Q: The target is a transcriptional regulator from Thermoprotei, possibly just one domain of it. Its sequence is: MGLVSSLSDKVAEVLSSKTRVKILKLLCEHGSLNISAIVRLTKLNHKVVKKGLQYLIEQGVIYEISLGRVKTYRLNPANPVARVIYELFTS

The starting binder is a nanobody: QVQLQESGGGLVQAGGSLRLSCAASGRTSSISRMGWFRQAPGKEREFVAAVMRLIGKTYNADSVKGRFTISRDNAKNTVSLQMNSLKPEDTAVYYCAAQLWGSPRPDEYDYWGQGTQVTVSS

Here is the predicted structure of the unmutated complex.
């Protein structure tokens, strides 16, 4: 029997990028961060981080919150992929 | 909020078995981890076992490794603790506990049950 779970396929796709893994680990650890903090803590290029964030938002894994002019990012607790990733990175 | 209800405690002879159950109700979608702790009279509460809700990873205290098995049933929002080869030193009140999504501290639990007594006679 070989039904492949769409959830596991989605998790694998999300975690296939080292950039996305680094971002997600930080968000699990810190709760929420703005892009400047993510760039500083990952030591990645700003453009690379922005692209990773855009992908994660498009997939619904994280969401953006505006606090005045500052935008912060956090895992989306309503998203099943985000919930699995949270458990993985806080186990 | 989350409510936790233990069941299955009682009196059992040394070498026997018991199965504890804990049912979670309320806002259970926020639970990421459930576990069991125990407290004997005059002693500190100690960790026994835990399981992560989604990925299923389990953790056991060394003192119960190989004898106790934690399992979960997500459809019923329950966790169970199968306790085999029980010893008099396992005598304690056993507490169910739940950790919510977003807790930064893996050893801190947000909700606790009332406890169920387990007494192991020699």
């Amino acid at each position: 029997m070989g039904l492949v779970s769409s959830l596991s396929d989605k998790v694998a796709e999300v975690l296939s990028s080292k950039t996305r893994v680094k971002i997600l680990k930080l968000l699990c650890e810190h709760g929420s961060l703005n892009i400047s903090a993510i760039v500083r803590l990952t030591k990645l290029n700003h453009k690379v981080v922005k692209k990773g964030l855009q992908y994660l938002i498009e997939q619904g894994v994280i969401y953006e919150i505006s606090l005045g002019r500052v935008k912060t990012y956090r895992l989306n607790p309503a998203n099943p992929v985000a919930r699995v990733i949270y458990e993985l990175f806080t186990s | 909020q989350v409510q936790l209800q233990e069941s299955g405690g009682g009196l059992v002879q040394a070498g026997g078995s018991l199965r504890l159950s804990c049912a979670a109700s309320g806002r259970t979608s926020s639970i990421s981890r459930m576990g069991w702790f125990r407290q004997a009279p005059g002693k500190e509460r100690e960790f026994v076992a835990a399981v992560m809700r989604l990925i299923g990873k389990t953790y056991n205290a060394d003192s119960v490794k190989g004898r106790f098995t934690i399992s979960r049933d997500n459809a019923k929002n329950t966790v169970s603790l199968q306790m085999n080869s029980l010893k008099p030193e396992d005598t304690a009140v056993y507490y169910c506990a739940a950790q919510l999504w977003g807790s930064p501290r893996p050893d801190e639990y947000d909700y606790w049950g009332q406890g169920t007594q387990v007494t192991v006679s020699s």

Where is the site?

A: It lies around the target's C-terminal helix. All structures and binding changes here come from computation, not experiment. Numbering runs sequentially along each chain, not by an antibody scheme.

Q: The first candidate makes the binder replacements R33→Q, R53→H and W101→L, in CDR1, CDR2 and CDR3 respectively. What happens?

A: The starting binder has no reliable pose, so its contacts are unknown. Predicted binding is reduced, and the candidate's placement is too uncertain to say why.

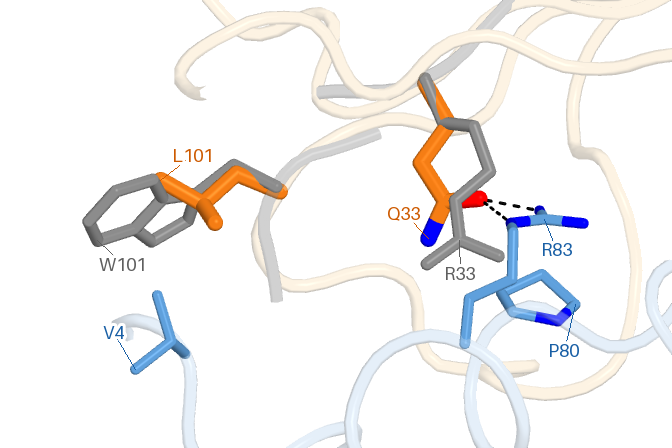
W101→L and R33→Q near target V4, P80 and R83, with the old binder laid onto the new pose, old side chains gray, new ones orange and target residues blue. These views use one predicted model apiece and draw its polar contacts as dashes; only those that persist from model to model count as bonds in the text.

Q: The start remains the parent, meaning the best design so far. What about S32→K in CDR1?

A: It underperforms in silico, again with no dependable contacts to interpret.

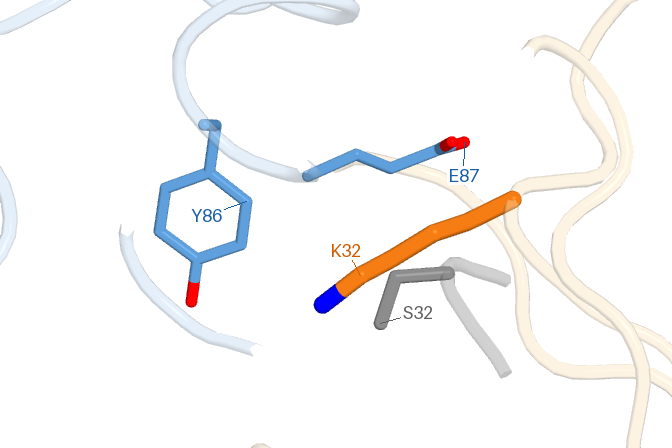
S32→K beside target Y86 and E87.

Q: And L54→Y in CDR2?

A: Predicted binding is essentially unchanged. The pose stays unresolved, and the parent is kept.

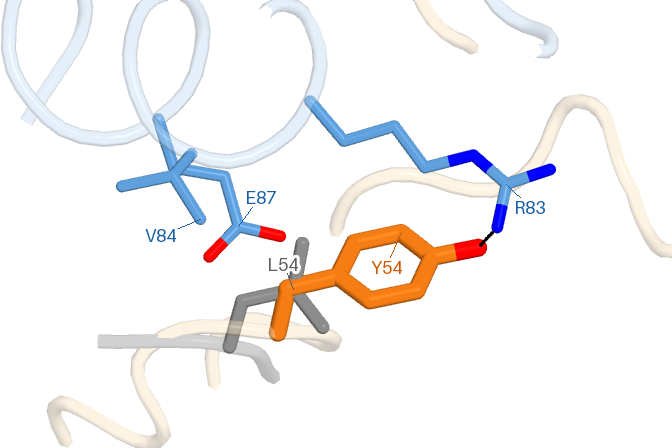
L54→Y near target R83, V84 and E87.

Q: How about M52→I in CDR2 with S103→D in CDR3?

A: This is expected to be a weaker binder. Without a settled pose, neither replacement can be singled out.

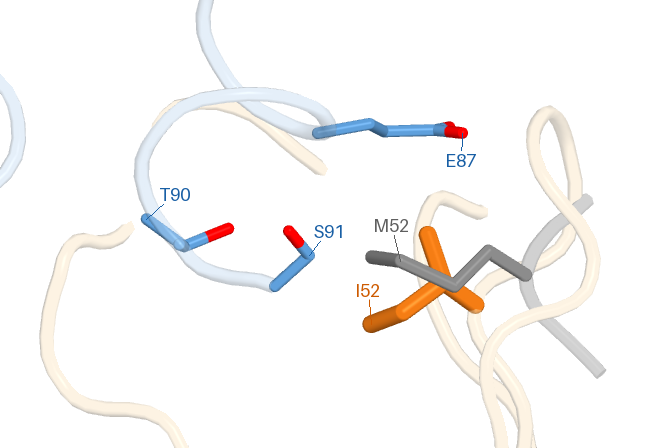
M52→I near target E87, T90 and S91.

Q: What does W101→Y do alone?

A: The tryptophan has no assignable contacts. The modelled interface improves greatly, and this candidate becomes the parent. In a now well-defined pose, Y101 rests against target P77, R83, Y86 and E87 and hydrogen-bonds to E87. Tyrosine probably suits this spot by pairing a compact ring for packing with a hydroxyl for the acidic neighbour.

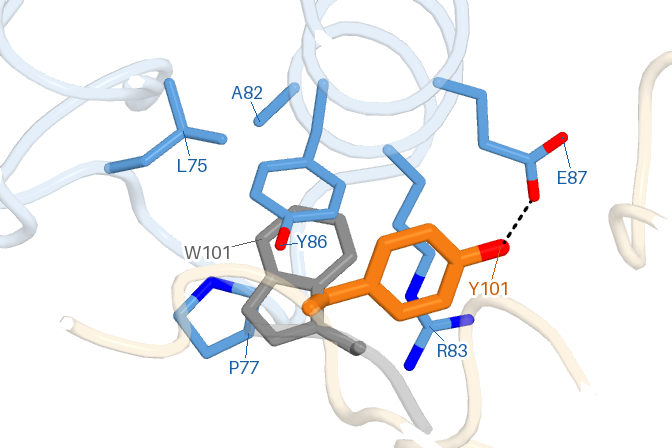
W101→Y among target P77, R83, Y86 and E87.

Q: Suppose Y101→F removes the hydroxyl from that partner of target E87?

A: Predicted binding is reduced. F101 still lies against target P77, R83 and Y86 but loses E87, and binder R33 loses its hydrogen bond to target T90. Despite some gains elsewhere, the ring alone seems insufficient.

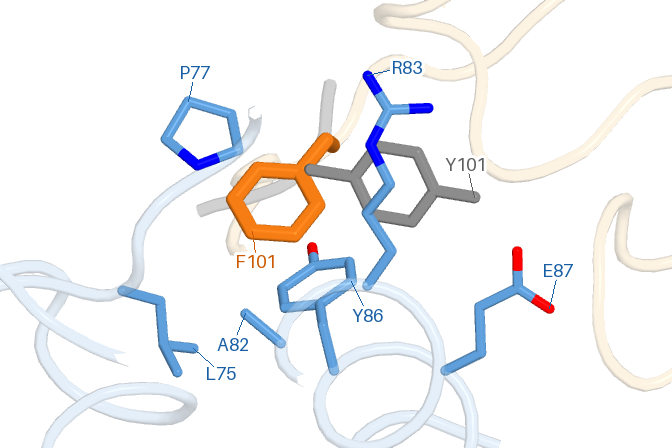
Y101→F among target P77, R83, Y86 and E87.

Q: Next come S29→D and S32→A in CDR1, with S103→T. What do those serines touch?

A: S29 has a backbone hydrogen bond to target R83, S32 leans on target Y86, and S103 grazes target C28 and Y86. Predicted binding is about the same, so the parent stays. D29 adds a salt bridge to target R83, A32 keeps its contact, and T103 gains a backbone hydrogen bond to target Y86. Binder R53 also comes near target R83, where repulsion may offset the gains.

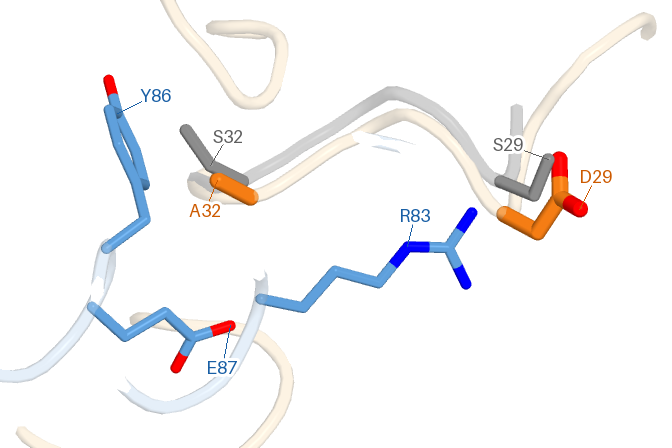
S32→A and S29→D near target R83, Y86 and E87.

Q: What if S29→D and S103→T come with P106→H instead?

A: P106, in CDR3, sits against target T90. This candidate outperforms the parent in silico and takes its place. The D29 salt bridge and T103 backbone bond reappear, H106 still meets target T90, and binder P104 reaches target H30. The added polar bonds plausibly help, but no replacement is isolated, since this candidate differs from the previous one at both 32 and 106.

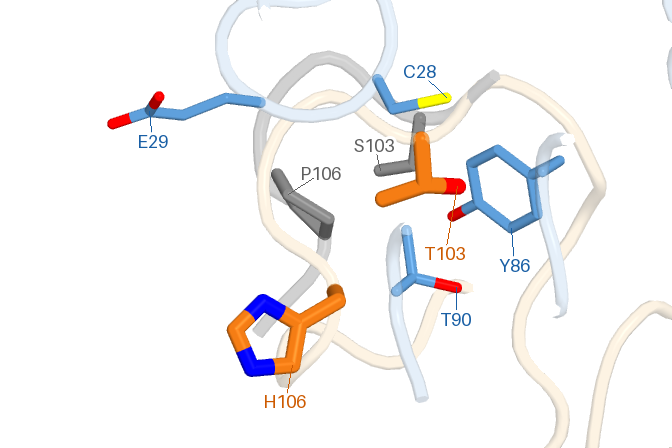
S103→T and P106→H near target C28, E29, Y86 and T90.

Q: How do K57→L and Y59→W in CDR2 fare with Y101→L?

A: K57 brushes target S91, Y59 rests on it, and Y101 has its ring contacts and bond to target E87. The modelled interface deteriorates sharply, leaving no trustworthy pose. Losing Y101 is a likely cause, though the others may contribute.

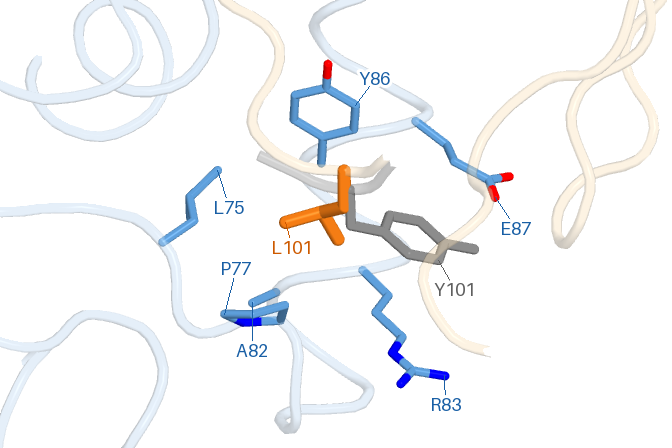
Y101→L among target P77, R83, Y86 and E87.

Q: And Y101→W alone, returning tryptophan to the position that bonds to target E87?

A: Predicted binding is greatly reduced. W101 touches target L75, P77, R83 and Y86 but not E87, and binder Y59 leaves target S91. A larger ring apparently cannot stand in for tyrosine's fit and hydrogen bond.

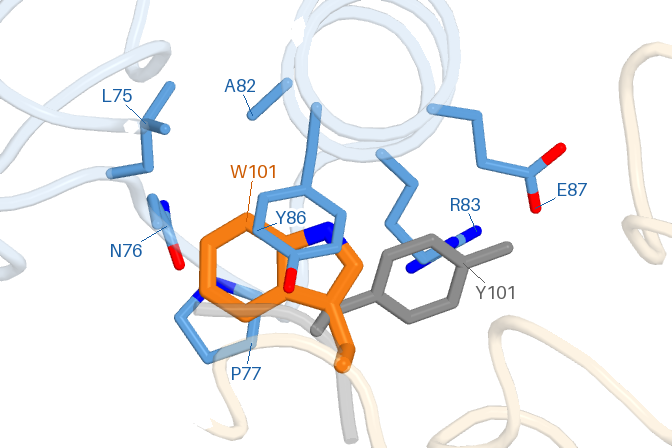
Y101→W among target L75, P77, R83, Y86 and E87.

Q: What about D29→N, L54→N and, in CDR3, Q99→L?

A: D29 pairs with target R83, L54 covers target R83, V84 and E87, and Q99 hydrogen-bonds to target Y86. The candidate is expected to be a much weaker binder. N29 loses the salt bridge, L99 makes no lasting contact, and N54 gains a hydrogen bond to target E87 but touches nothing else. Lost charge pairing and nonpolar packing probably outweigh that bond.

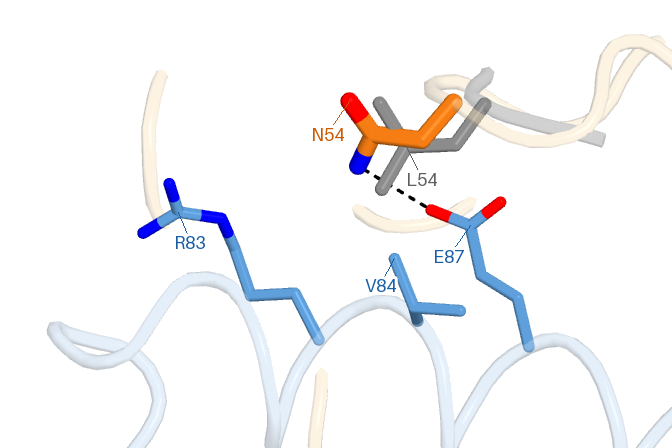
L54→N near target R83, V84 and E87.

Q: And S32→A with Y59→N, where the old residues lie on target Y86 and S91 respectively?

A: Predicted binding is improved, and both carry forward. A32 keeps its contact while N59 only skims target S91, which hardly explains the gain. A subtle repositioning may: binder I55 now meets target L88, binder R105 meets target T90, and binder L100 makes a backbone hydrogen bond to target Y86.

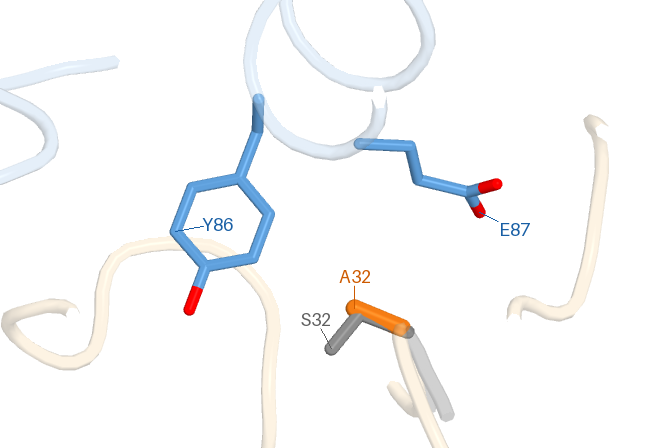
S32→A beside target Y86 and E87.

Q: What follows from S30→D in CDR1, Y101→M and T103→Y?

A: S30 grazes target R83, while Y101 and T103 bond to target E87 and Y86 respectively. The candidate underperforms badly in silico. D30 reaches target P77 and M101 still packs, but both bonds vanish, as do the backbone bonds from binder L100 and R105 to target Y86 and C28. CDR3 seems to lose its seating.

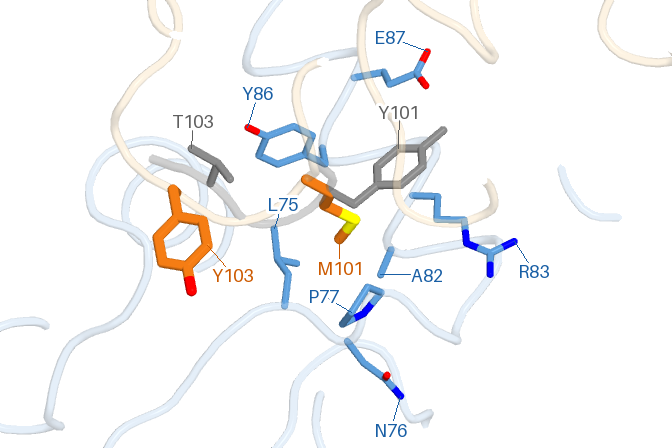
Y101→M and T103→Y near target P77, R83, Y86 and E87.

Q: How about D29→E, L54→H and Y101→S?

A: All three parent residues contact target R83, and L54 and Y101 also bond to target E87. Predicted binding is steeply reduced, and the pose becomes uncertain. Serine keeps a hydroxyl but presumably lacks the ring's reach and packing, though its share of the loss is unknown.

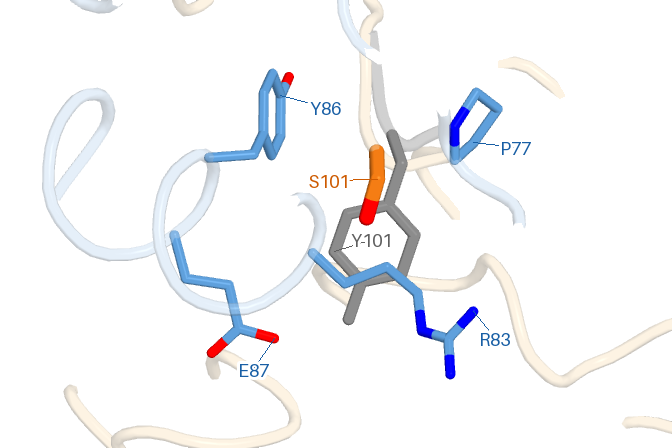
Y101→S among target P77, R83, Y86 and E87.

Q: Consider A32→R, I55→N and P104→T, one in each CDR.

A: A32 sits on target Y86, I55 on target E87 and L88, and P104 on target H30 and G31. The modelled interface deteriorates severely, with no clear placement left. Crowding by arginine or the loss of nonpolar contacts could be responsible.

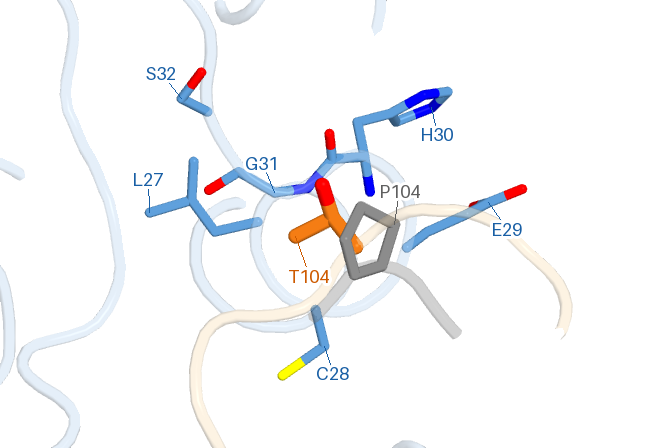
P104→T near target C28, H30 and G31, with the candidate laid onto the parent's pose.

Q: What of R33→I, I55→Y and, in CDR3, L100→V?

A: R33 hydrogen-bonds to the backbone of target T90, I55 lies on target E87 and L88, and L100 has its backbone bond to target Y86. A far weaker binder is expected. I33 and V100 lose those bonds, and Y55 shifts its packing to target V84. New contacts, including a salt bridge from binder R105 to target E29, apparently cannot compensate.

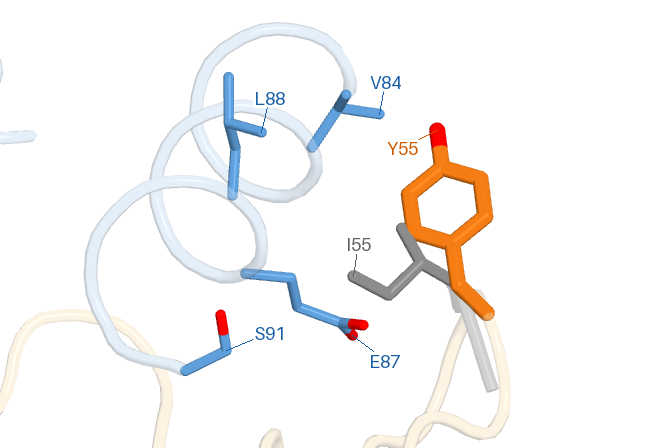
I55→Y near target V84, E87, L88 and S91.

Q: And P104→L alone, at the contact with target H30 and G31?

A: It underperforms the parent in silico. L104 retains only target G31, and the binder loses its D29 salt bridge and the backbone bonds of L100 and R105, despite gains at Q99 and H106. Proline's rigidity may hold CDR3 in a shape that fits.

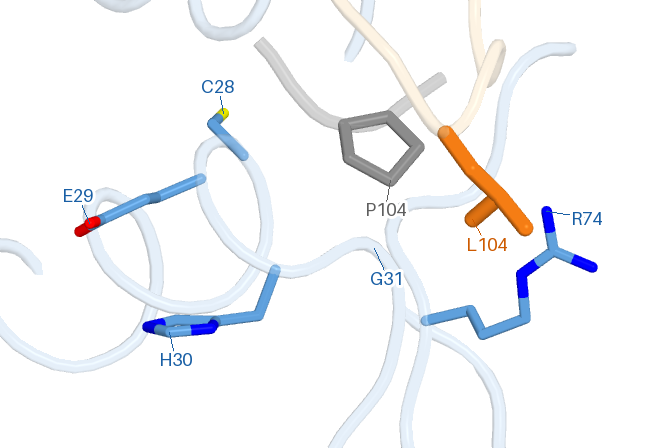
P104→L near target C28, H30, G31 and R74.

Q: What happens with R53→F, G102→A and P104→T?

A: R53 is near the similarly charged target R83, G102 lightly touches target G31, R74 and Y86, and P104 lies on target H30 and G31. Predicted binding is much reduced. All three new residues make only glancing contact, and the binder loses its D29 salt bridge and some packing by M52 and I55. Replacing glycine and proline may reshape CDR3, outweighing any relief from repulsion.

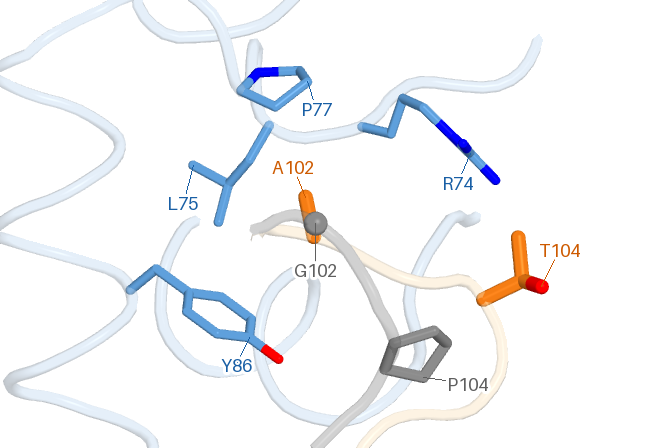
P104→T and G102→A near target R74, L75, P77 and Y86, with the old binder laid onto the new pose.

Q: Which design comes out best overall?

A: The one carrying S29→D, S32→A, Y59→N, W101→Y, S103→T and P106→H. It has a confidently modelled interface and far outperforms the start in silico. Its sequence is: QVQLQESGGGLVQAGGSLRLSCAASGRTDSIARMGWFRQAPGKEREFVAAVMRLIGKTNNADSVKGRFTISRDNAKNTVSLQMNSLKPEDTAVYYCAAQLYGTPRHDEYDYWGQGTQVTVSS

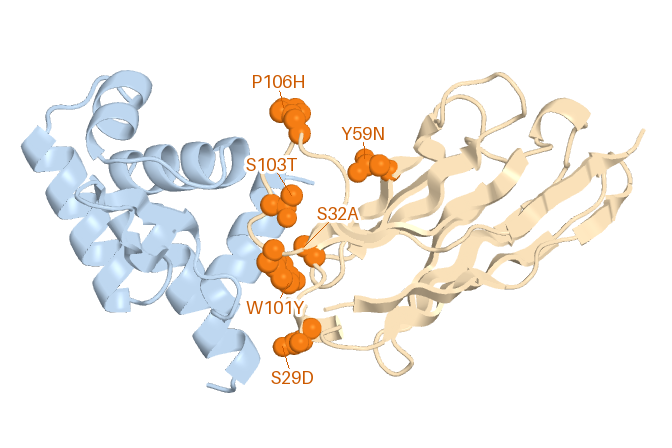
The whole final complex, with the target pale blue, the binder pale orange and side chains that differ from the start as orange spheres.

Q: So what does this target want from a binder?

A: Above all, the predictions favor tyrosine at binder position 101, lying against target P77, R83 and Y86 and bonding to target E87. They also favor proline at 104, beside target H30 and G31, in a CDR3 that makes backbone bonds to target Y86 and C28.

Less certainly, because the evidence comes from combined replacements, they favor a binder with aspartate at 29 for target R83, a small residue at 32 for target Y86, arginine at 33 for target T90, and aliphatic side chains at 54 and 55 along the C-terminal helix. They argue against other rings at 101, long basic side chains at 32, and replacements that disturb the CDR3 backbone bonds, even when new contacts appear elsewhere.